Our target is a putative helix-turn-helix transcriptional regulator from archaea, and the sequence we use may be just one of its domains. The site is mostly helical, with a stretch of strand and a little loop, and it mixes hydrophobic and charged side chains.

Here is the target: MTSGFLDDKFYEELAEFCKGQANPKRLKILHLLSDGEKTVGEISRMLGIPQANISQHLGYMRRAGVVKARRVGSTVYYSVADSRISEACGLISQVVADRIGITVREKAR

And here is the starting binder, a nanobody: DVQLQASGGGSVQAGGSLRLSCVASQNLSIFVIFGWYRQVPGSQRERVALIYDDVTIYAGSVEGRFTISRDNAKNSIYLQMNNLKPEDSAVYYCRASFWKPYWGQGTQVTVSS

Residues are numbered sequentially along each chain, with no antibody scheme. Every structure here is computed, and the effect of each mutation is inferred from the predicted interface, not measured.

At the outset, the binder's CDR1 lies against target His31, Leu32 and Asp35, and its CDR2 covers the region around target Met46. CDR3 reaches Asp35 and the helices bearing His31 and Ser93. Each design is compared with its parent, the best sequence up to that point.

## Design 1: S97K

The complex carrying S97K, in CDR3, is predicted to bind less tightly than the parent. The binder's Ser97 donates a hydrogen bond to target Asp35. Lysine instead rests against Asp35 and hydrogen-bonds to target Ser34, while binder Ile33 loses contact with target Leu32. You might expect a salt bridge to the aspartate, but none forms, perhaps because lysine is too long for this spot.

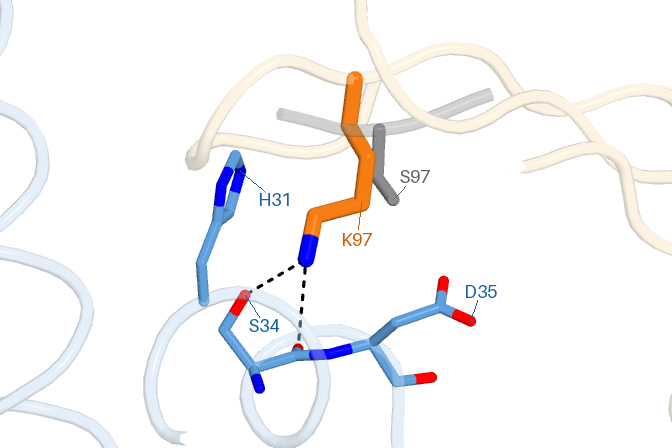
S97K beside target His31, Ser34 and Asp35, with the old side chain gray, the new one orange and the target's residues blue. These views use one predicted model apiece and draw its polar contacts as dashes; only those that persist from model to model count as bonds in the text.

## Design 2: L50F

Modelled with the target, the CDR2 variant L50F seems a weaker binder. Leu50 only grazes target Asp35 and Lys38, whereas phenylalanine presses against Lys38 and Met46. New polar contacts appear elsewhere, including binder Tyr37 and Arg47 with Asp35, but Ser97 loses its hydrogen bond to that residue. The ring may be forcing a less favorable arrangement, despite the added contacts.

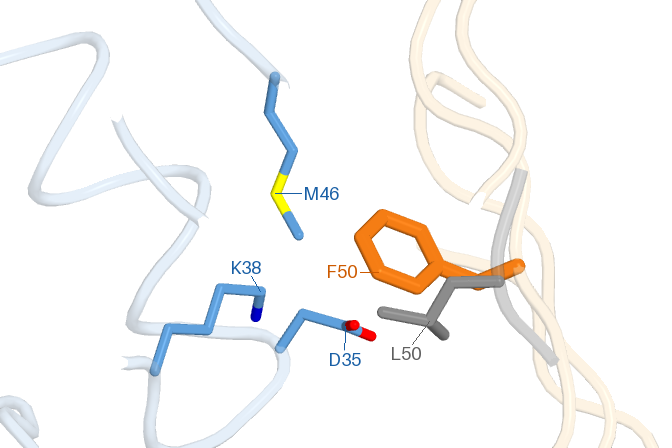
L50F with target Asp35, Lys38 and Met46.

## Design 3: Y52L

The predicted affinity with Y52L about equals the parent's. In CDR2, Tyr52 spans a hydrophobic patch of target Leu32, Met46 and Leu47, and leucine keeps only Met46. Apparently a smaller nonpolar side chain is enough here. We keep the tyrosine.

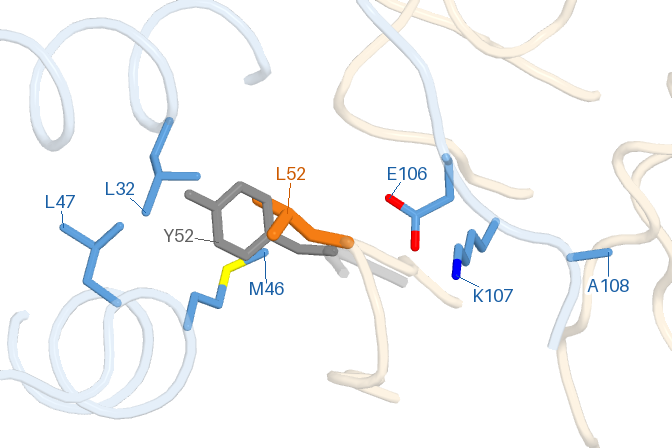
Y52L with target Leu32, Met46, Leu47, Glu106, Lys107 and Ala108.

## Design 4: I30V

In the I30V variant, the modelled association with the target is stronger. Ile30, in CDR1, just brushes target Val104, and valine, one carbon smaller, makes no consistent contact. Over in CDR3, Ser97 now nestles against target Asp35. Any benefit is probably indirect, perhaps through how the loops settle. This design becomes the parent.

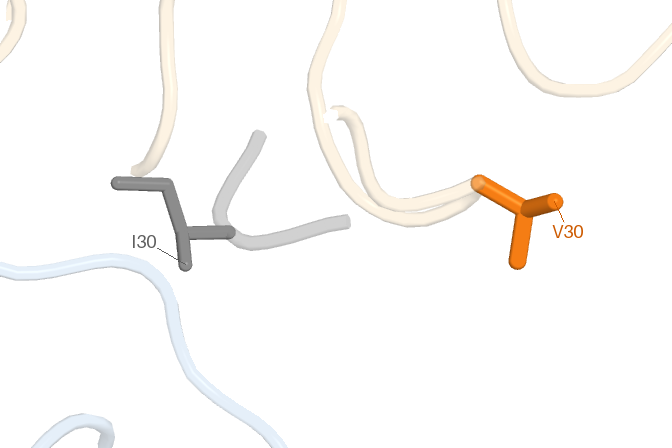
I30V, with the old binder laid onto the new pose and no target residue near enough to draw.

## Design 5: L28I

L28I makes predicted binding weaker. Neither side chain at this CDR1 position keeps in touch with the target, yet binder Ser97 loses its packing against target Asp35. Branching nearer the backbone might alter the loop's shape, but the contacts offer little explanation.

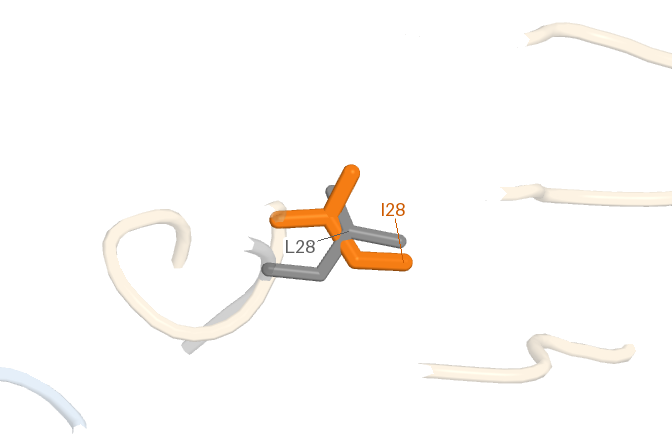
L28I, with the old binder superimposed on the new pose and no target residue close enough to show.

## Design 6: S29F

What S29F does to predicted binding is essentially nothing. Ser29, in CDR1, makes only glancing contact with target Val104, while phenylalanine lies against target Lys107. That lysine is near the end of the chain, where an extra contact may be worth little.

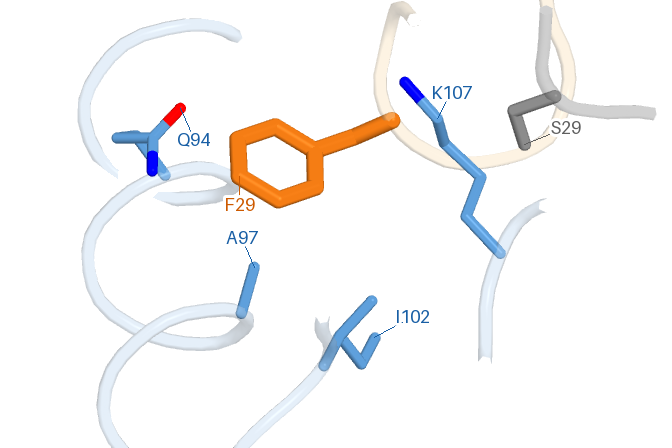
S29F, with the old binder laid onto the new pose, near target Gln94, Ala97, Ile102 and Lys107.

## Design 7: F98W

The F98W complex is expected to hold together about as tightly as the parent. Phe98, in CDR3, sits against target His31, Ser93 and Val104. Tryptophan keeps these and adds Gln94. There seems to be room for a larger ring, but no reward for it.

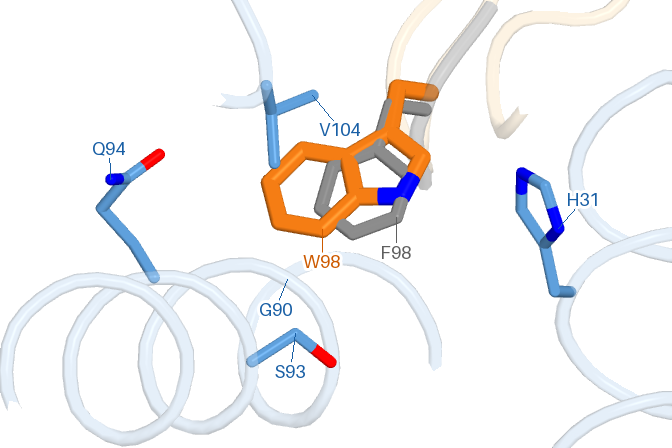
F98W among target His31, Gly90, Ser93, Gln94 and Val104.

## Design 8: S97N

In the model, S97N looks no different as a binder. Asparagine preserves the packing of Ser97 against target Asp35 and adds a hydrogen bond to target Ser34. A polar group gives up water to make such a bond, which may explain why we see no net gain.

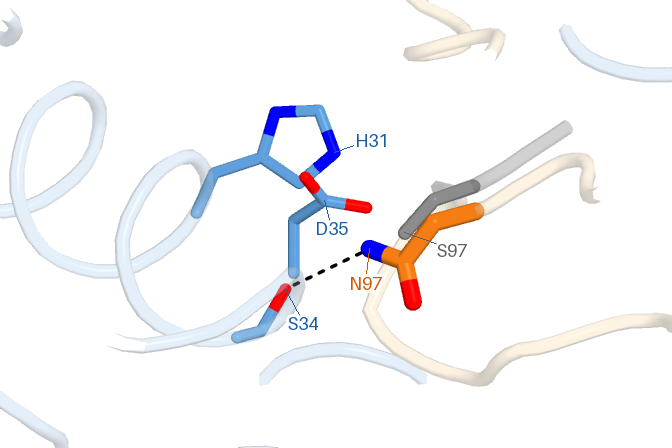
S97N with target His31, Ser34 and Asp35.

## Design 9: S97V

The computed affinity of S97V also matches the parent's. Valine leans on target Asp35 as serine does. Elsewhere, binder Arg47 gains a salt bridge to Asp35, and binder Ile57 loses contact with target Glu42. Since valine's side chain cannot hydrogen-bond, the serine hydroxyl appears dispensable.

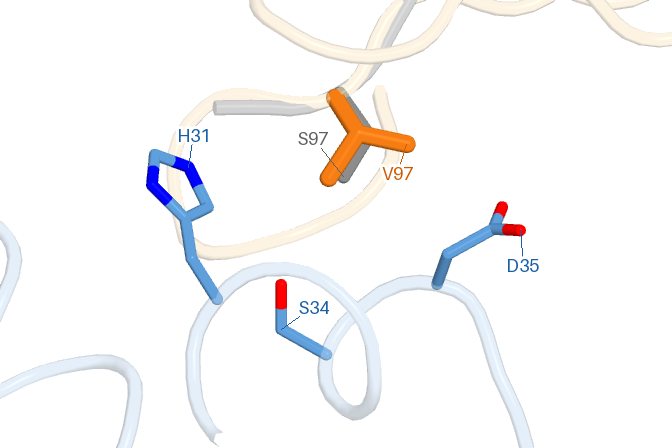
S97V next to target His31, Ser34 and Asp35.

## Design 10: I33R

With I33R, the predicted hold on the target is far weaker. Ile33, in CDR1, fits against target His31, Leu32 and Asp35. With arginine, the complex cannot be placed reliably, so we have no new contacts to interpret. A long, charged side chain probably suits this snug, partly hydrophobic spot poorly, even with an aspartate nearby.

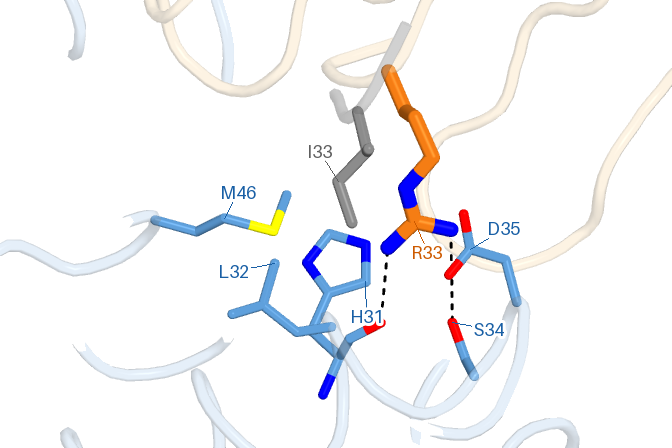
I33R with target His31, Leu32, Ser34, Asp35 and Met46.

## Design 11: S97D

S97D makes modelled binding much weaker. Where the binder's neutral serine touches target Asp35, we now have one carboxylate close to another. Repulsion is the likely cause, especially as asparagine, nearly the same shape but uncharged, is tolerated.

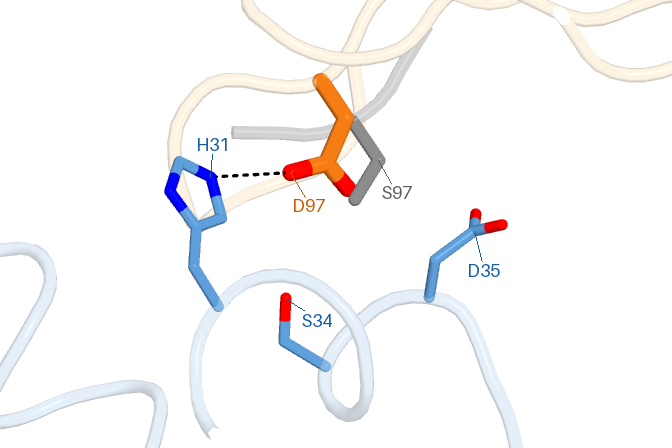
S97D alongside target His31, Ser34 and Asp35.

## Design 12: R95H

The effect of R95H on predicted binding is negligible. Arg95, in CDR3, lies against target Asp35, forms a salt bridge with it and hydrogen-bonds to its backbone. Histidine still touches Asp35 and hydrogen-bonds to it, without the salt bridge. Meanwhile, binder Trp99 gains a backbone hydrogen bond with target Ser86, and Phe98 leaves target Ser93. A hydrogen-bonding partner for Asp35 may suffice, though those shifts could mask a cost.

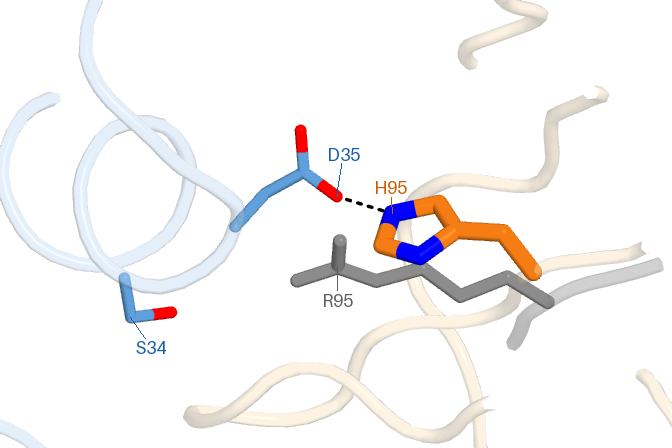
R95H with target Ser34 and Asp35.

## Design 13: I33K

The I33K complex is predicted to bind far less tightly than the parent. In place of isoleucine's fit against target His31, Leu32 and Asp35, we again get no trustworthy pose. Lysine and arginine agree, suggesting that this position needs compact, nonpolar packing, although we cannot separate length from charge.

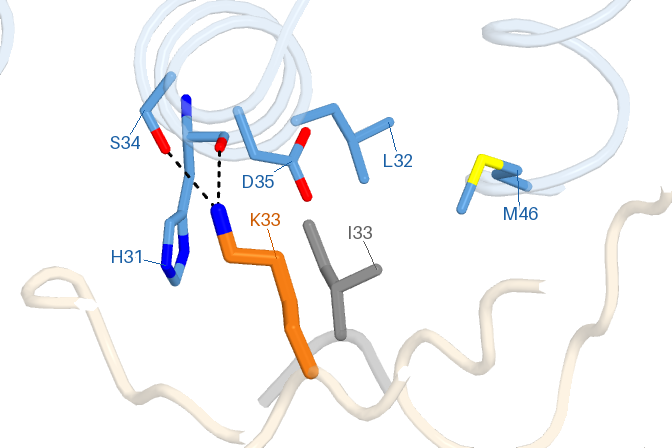
I33K with target His31, Leu32, Ser34, Asp35 and Met46.

## Design 14: V32T

Modelled in the complex, the CDR1 variant V32T appears to be a stronger binder. In the parent, Val32 merely skims target Val104. Threonine has nearly the same shape, but its hydroxyl can hydrogen-bond, and it finds a partner in target His31. Binder Trp99 also gains contact with target Ser34, while Ser97 loses its packing on Asp35. Satisfying the histidine without adding bulk plausibly explains the gain, and this is our new parent.

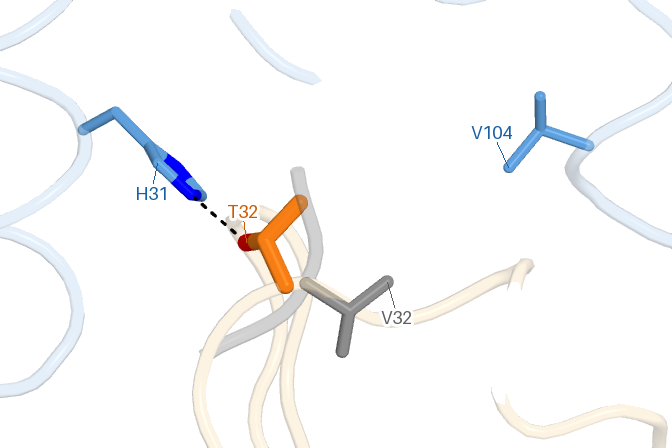
V32T with target His31 and Val104.

## Design 15: V30R

The expected affinity with V30R is level with the parent's. In this parent, binder Val30 does rest on target Val104, and arginine does the same. The position probably lies at the rim, where arginine's carbon chain can touch the target while its charge stays in water.

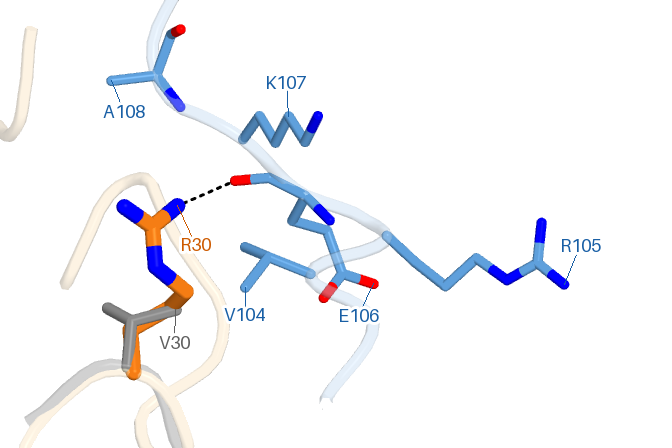
V30R beside target Val104, Arg105, Glu106, Lys107 and Ala108.

## Design 16: F98N

In the F98N variant, the computed interaction is stronger than in the parent. Phe98 lies against target His31 and Ser93, and asparagine trades that packing for a hydrogen bond to His31. Its neighbor Trp99 gains hydrogen bonds to His31 too, including through the backbone. In exchange, Thr32 loses its hydrogen bond to His31, Ile33 its packing there, and Trp99 its hydrogen bond to Ser93.

Recall that a larger ring at position 98 brings no gain. A small polar residue may let CDR3 engage the histidine more closely. We carry F98N forward.

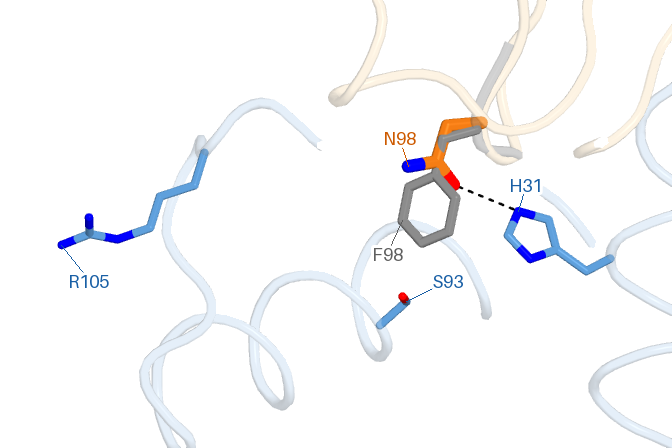
F98N with target His31, Ser93 and Arg105.

## Design 17: V30L

V30L leaves predicted binding about the same. Leucine sits on target Val104 just as the binder's valine does. That fits a permissive edge position, though it leaves the earlier advantage of valine over isoleucine unexplained. Valine stays.

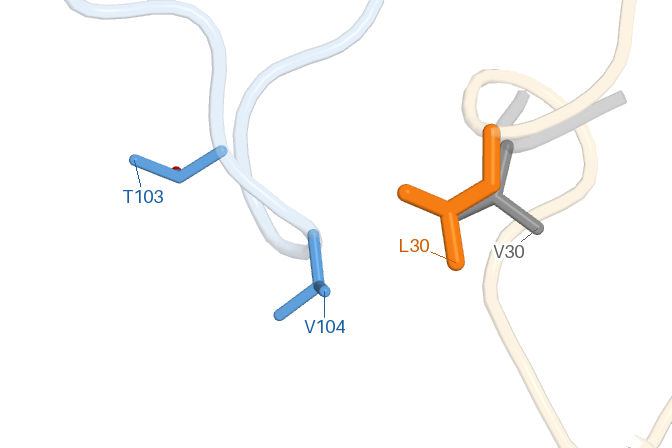
V30L with target Thr103 and Val104.

## What this target wants

The best design overall is design 16, which combines I30V, V32T and F98N and is predicted to bind far better than the starting nanobody, with a confidently modelled interface.

Its sequence is: DVQLQASGGGSVQAGGSLRLSCVASQNLSVFTIFGWYRQVPGSQRERVALIYDDVTIYAGSVEGRFTISRDNAKNSIYLQMNNLKPEDSAVYYCRASNWKPYWGQGTQVTVSS

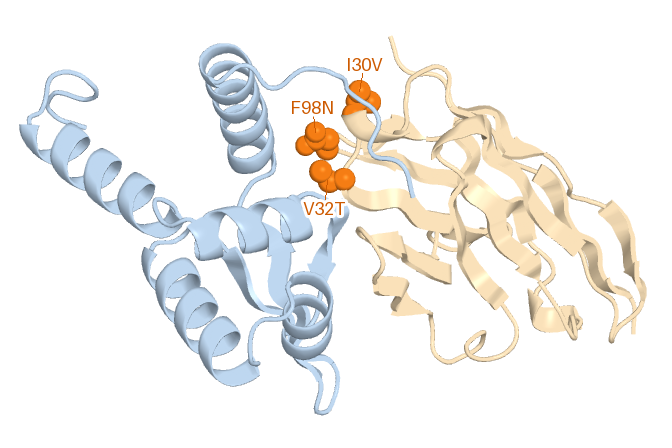
The whole final complex, with the target pale blue, the binder pale orange and the side chains that differ from the start as orange spheres.

The predictions favor small polar side chains around target His31: threonine at binder position 32, which ends up packing against it, and asparagine at 98, which hydrogen-bonds to it. Binder Trp99 also bonds to His31 and spreads across target Leu30, Ser34, Ser86, Cys89, Gly90 and Ser93. It looks like an anchor, though no mutation tests that.

Around target Leu32 and Asp35, the models favor keeping isoleucine at binder position 33, a hydrogen-bonding arginine or histidine at 95, and a small neutral residue at 97. The target's Met46 patch takes nonpolar packing from binder Tyr52, where leucine also serves, and from the untested Val55 and Ile57. Framework Arg47, also untested, pairs with target Glu42. At the edge, valine suits binder position 30, with leucine and arginine tolerated.

Above all, the predictions argue against lysine or arginine at binder position 33 and aspartate at 97. They also disfavor lysine at 97, phenylalanine at 50 and isoleucine at 28. Larger aromatics at 29 and 98 add contact without predicted benefit, so what this surface seems to reward is a close fit with well-placed hydrogen bonds.